# A nanobody against a YtkA-like domain, edit by edit

Our starting design is a 118-residue nanobody that sits against the strands and neighbouring loops of its target, a YtkA-like domain-containing protein from Planctomycetes bacterium Poly30. Every structure here is computed, and each outcome is inferred from a model's assessment of the interface rather than measured.

The target: MLLASGAAWLTGACSDSTDRTQGIRAALRFEPAPHVGTVHCTVALTDASGDLAACTDVELEATMNHAGMVPVFASAHPEGDGVFTSTLEFTMGGDWILFVRGKTDDGRAFETVSDVPGVRHLPKTAAPDSVPAPGPGE

The starting nanobody: EVQLVESGGGLVQAGGSLRLSCAASGSTSGSVVMRWYRQAPGKQRELVASIYNDGSTYYVDSVKGRFTISRDNAENTLYLQMNSLKPEDTAVYYCWDLVYRGGSTQYWGQGTQVTVSS

Numbering is sequential along each chain, with no antibody scheme applied. The binder's V33, W96 and L98 gather around target F99, while its V32, L98 and Y100 touch target I97. Binder R35 forms salt bridges with target E61 and E111. In CDR2, Y52 hydrogen-bonds to target E61, and N53 to target N65. Framework residues Y37 and W108 lie against target R20.

Edits always refer to the binder. We compare each mutant with the reference, the best design so far.

## 1. Y52I

With Y52I, predicted affinity decreases sharply. The CDR2 tyrosine hydrogen-bonds to target E61 and rests against E61 and P71; with isoleucine, the model cannot place the binder reliably. Isoleucine has neither a flat ring nor a hydroxyl, so we can infer that hydrophobicity alone is insufficient here.

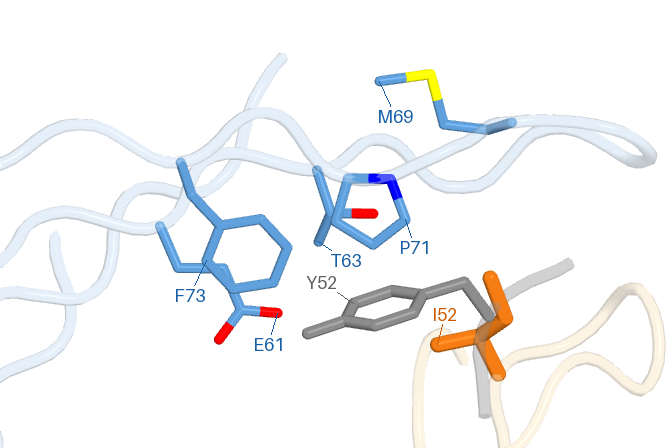
Y52I near target E61 and P71, with the old side chain in gray, the new one in orange and target residues in blue. Each close-up shows one of several predicted models, with close polar atoms joined by dashes; only those that persist from model to model count as bonds in the text.

## 2. V32I, Y52V and G103A

Combine V32I, Y52V and G103A, and the modelled interface deteriorates badly, leaving no dependable pose. In the reference, V32 in CDR1 nestles against target M64, N65 and I97, while G103 in CDR3 only grazes D115. Losing Y52 could suffice to explain this, but we cannot separate the edits.

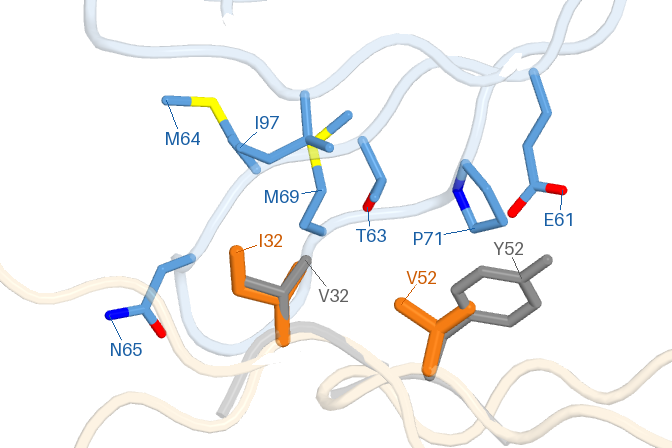
V32I and Y52V, laid onto the reference pose, near target E61, M64, N65, P71 and I97.

## 3. Q106E

Computed binding goes up with Q106E. This CDR3 glutamine hardly reaches target V113, whereas glutamate forms a salt bridge with target R20. The side chains are similar in size, so the new charge probably accounts for the gain. Elsewhere, binder Q44 loses its hydrogen bond to the target's A109 backbone but meets Q22, and binder L47 meets target R101. This mutant becomes the reference.

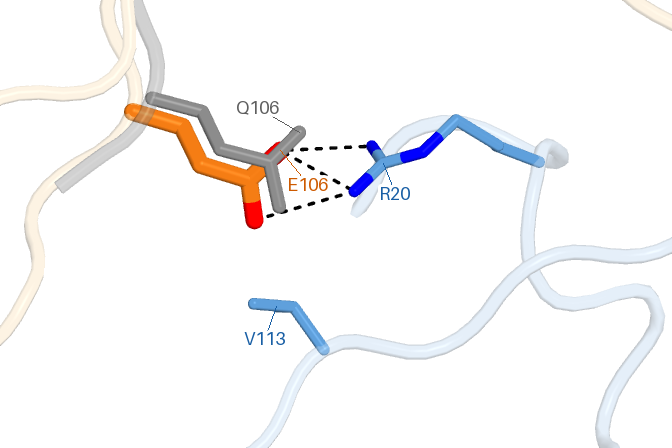
Q106E beside target R20 and V113.

## 4. L98A

L98A makes the modelled interaction weaker. The CDR3 leucine covers target I97 and F99, while alanine keeps no consistent contact, presumably leaving that greasy patch underfilled. Binder Y37 also loses a hydrogen bond to target R20, although V32 picks up target T63. We keep leucine.

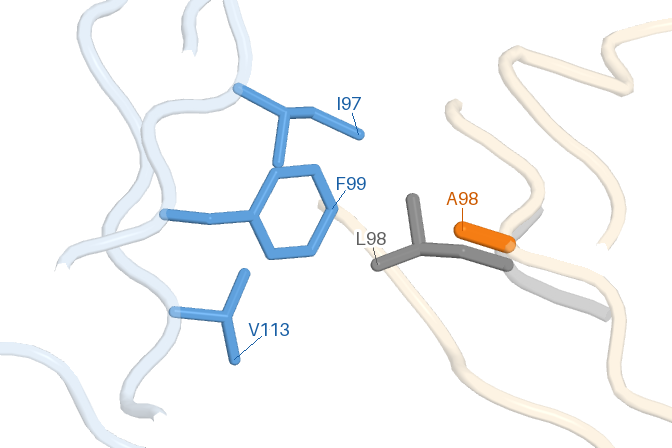
L98A facing target I97, F99 and V113.

## 5. Y52V and L98Y

Predicted affinity decreases steeply when Y52V accompanies L98Y, and the binder's placement becomes uncertain. Valine cannot supply the hydrogen bond to target E61, and tyrosine may fit poorly where leucine lay on target I97 and F99. Since removing Y52 is already costly, we learn little about position 98.

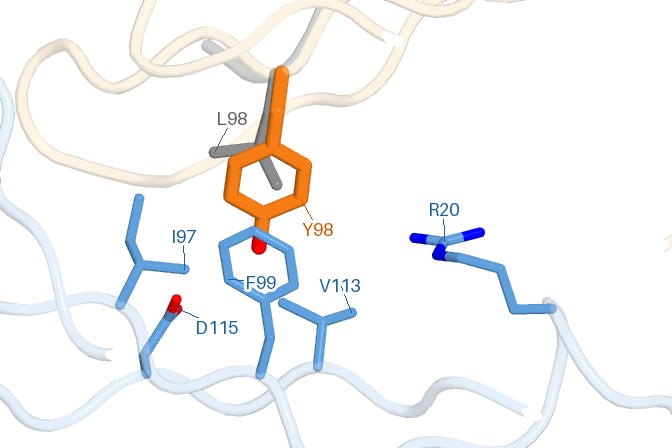
L98Y amid target R20, I97, F99, V113 and D115.

## 6. V33W, W96Y and E106W

For V33W, W96Y and E106W together, computed binding goes far down, with no convincing pose. Binder V33 and W96 both touch target F99, so a much larger residue at 33 might crowd it, and a smaller ring at 96 might cover it less well. Tryptophan at 106 also cannot form the salt bridge with target R20. Any of these could contribute.

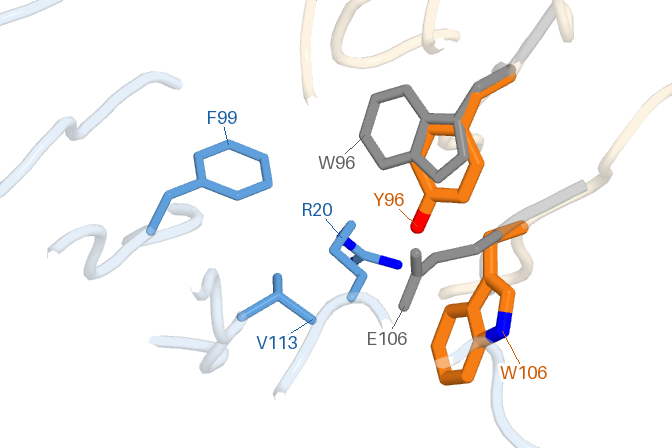
E106W and W96Y, superimposed on the reference pose, near target R20, F99 and V113.

## 7. V32Y and N53K

The modelled interaction gets much weaker with V32Y and N53K, and no trustworthy complex emerges. Both original residues meet the target loop around N65, valine by packing and asparagine by hydrogen bonding. Perhaps the larger replacements do not fit there, though neither is tested alone.

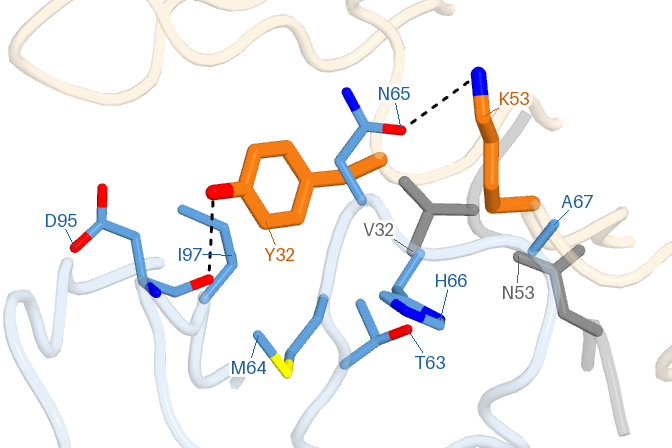
V32Y and N53K near target M64, N65, H66 and I97.

## 8. Y52D and S56T

Pair Y52D with S56T, and the modelled interface deteriorates. Both new residues touch target P71, which S56 only skimmed, but the hydrogen bond from 52 to target E61 disappears. So do binder R35's salt bridge with E61, V32's contact with target M64 and V33's with target F99. Aspartate may repel E61, yet the contacts do not explain why this mutant fares less badly than Y52I. The reference stands.

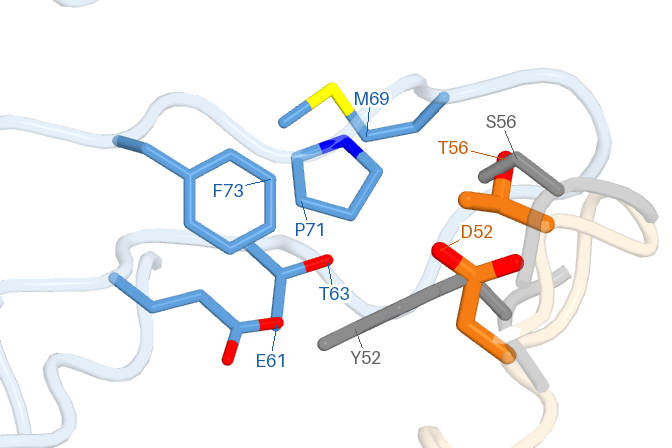
Y52D and S56T near target E61, M69 and P71.

## 9. Y52L and N53R

Y52L with N53R sends computed binding down a long way, and the model finds no reliable arrangement. Leucine cannot hydrogen-bond to target E61, and the long arginine may be unable to reproduce asparagine's bond to target N65. Their separate costs are unknown.

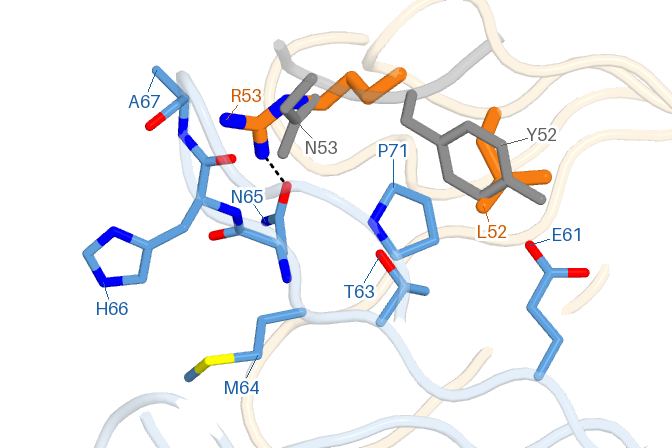
Y52L and N53R beside target E61, N65 and P71.

## 10. G30S, V32I and Y52N

With G30S, V32I and Y52N, predicted affinity decreases greatly and the pose is unresolved. In the reference, G30 in CDR1 just brushes target N65, which V32 also touches. Asparagine at 52 can donate hydrogen bonds but lacks tyrosine's reach and ring, a plausible handicap, though the CDR1 edits may share the blame.

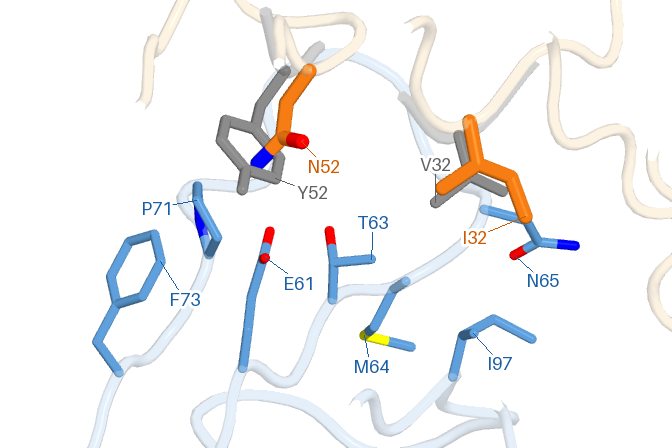
V32I and Y52N near target E61, M64, N65, P71 and I97.

## 11. Y52F, W96L and E106R

The modelled interface deteriorates severely under Y52F, W96L and E106R, with no credible placement. Phenylalanine lacks the hydroxyl for target E61, leucine offers less surface to target F99, and arginine puts a positive charge where glutamate paired with target R20. We therefore cannot tell whether a ring alone would serve at 52.

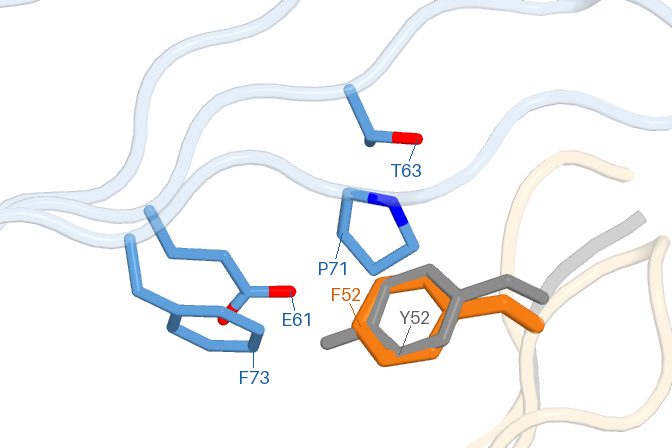
Y52F near target E61, T63, P71 and F73.

## 12. D54E and S56Y

The modelled interaction gets stronger with D54E and S56Y, both in CDR2. Aspartate at 54 lay along target G68, M69 and V70; glutamate shifts to A67 and G68. Where serine scarcely met target P71, tyrosine rests on V70 and P71, although binder V33 loses its packing against target F99. Covering that nonpolar loop with a ring is a plausible benefit, but the edits are not tested separately. We carry both forward.

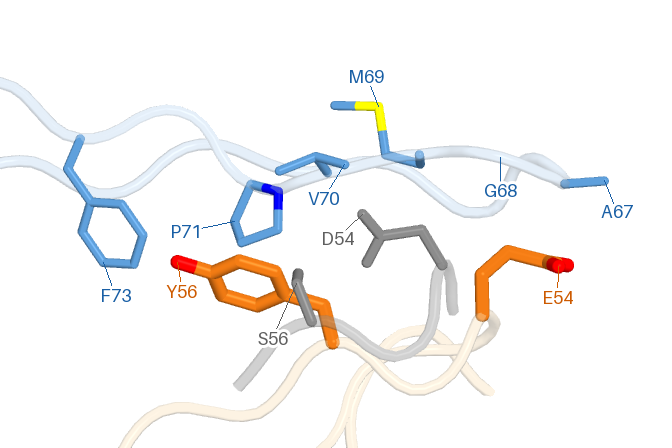
D54E and S56Y along target A67, G68, M69, V70 and P71.

## 13. V33I

Computed binding goes down with V33I. In the current reference, this CDR1 valine makes only glancing contact with target F99, while isoleucine presses against both T63 and F99. More contact is not necessarily better, and the contacts alone do not explain this loss. Valine stays.

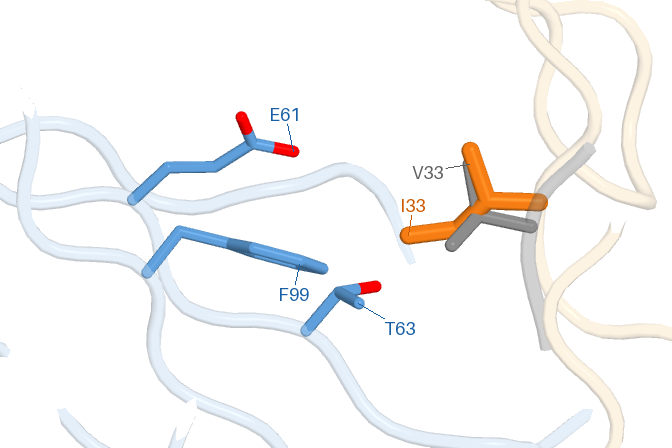
V33I facing target E61, T63 and F99.

## 14. E54G, Y58R and L98M

Predicted affinity increases with E54G, Y58R and L98M. Glycine gives up glutamate's packing on target A67 and G68 and only skirts the loop. Arginine at 58, in CDR2, keeps tyrosine's contact with target F73 and adds a salt bridge to E59, despite the like charge of target R101 nearby. Methionine retains target I97 and F99 and extends to V113.

Elsewhere, binder V33 regains target F99 and Y100 gains D115, while R35 leaves F99 and Y37 loses hydrogen bonds to target R20 and E111. The new salt bridge and wider hydrophobic coverage may both help, though neither is isolated. All three edits enter the reference.

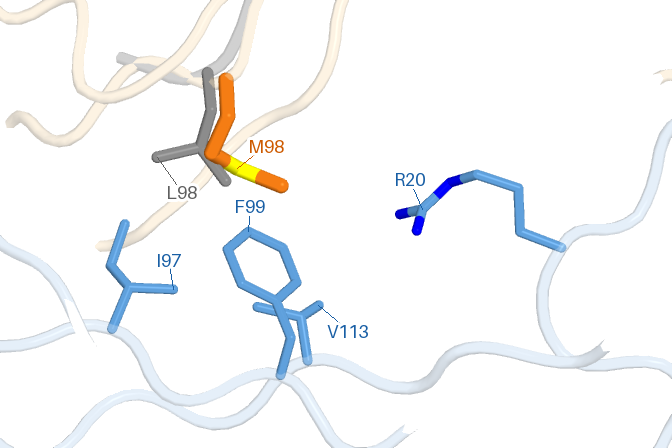
L98M near target R20, I97, F99 and V113.

## 15. V32T

V32T leaves computed binding essentially unchanged. Threonine, shaped much like valine, keeps target M64, N65 and I97 but loses T63. Binder S29, N53 and G54 gain backbone-mediated hydrogen bonds with the target loop, while N53 loses its earlier bond to N65 and Y56 leaves target V70. These exchanges may roughly cancel, and we retain valine.

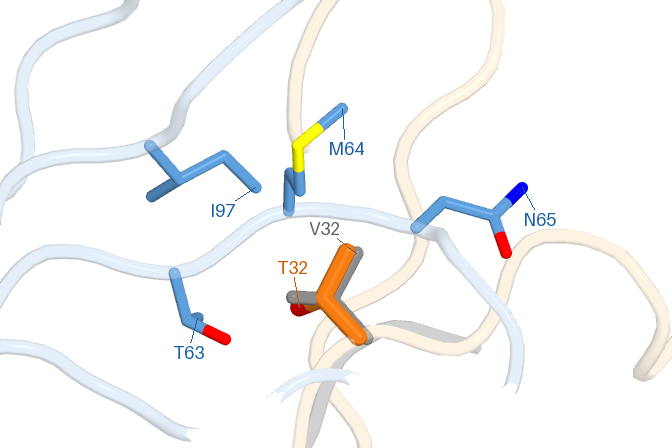
V32T against target T63, M64, N65 and I97.

## What this target wants

The best design is mutant 14, which differs from the start by D54G, S56Y, Y58R, L98M and Q106E. Its predicted affinity is far higher, and its interface is modelled with confidence.

Its sequence: EVQLVESGGGLVQAGGSLRLSCAASGSTSGSVVMRWYRQAPGKQRELVASIYNGGYTRYVDSVKGRFTISRDNAENTLYLQMNSLKPEDTAVYYCWDMVYRGGSTEYWGQGTQVTVSS

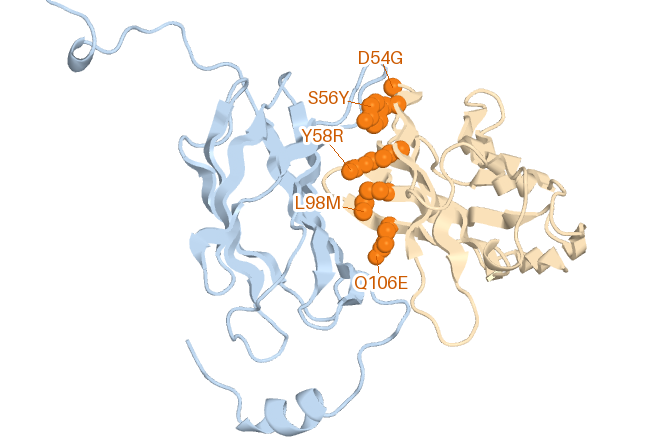
The final complex, with the target in pale blue, the binder in pale orange and side chains that differ from the start as orange spheres.

The predictions favor tyrosine at binder position 52, offering a hydroxyl to target E61 and a ring to P71. Over target I97 and F99, they favor a substantial aliphatic residue at 98, leucine or methionine, with W96 and Y100 alongside. Position 32 accepts valine or threonine, 33 prefers valine to isoleucine, and N53 supplies a hydrogen bond to target N65.

They also favor complementary charges: binder E106 against target R20, with R35 remaining against E61 and E111. Arginine at 58 facing target E59, and tyrosine at 56 over V70 and P71, are supported only in combination with other edits.

The models argue against replacing Y52, trimming 98 to alanine or enlarging 33. More tentatively, avoid bulky residues at 32 and 53, and edits that give up the negative charge at 106.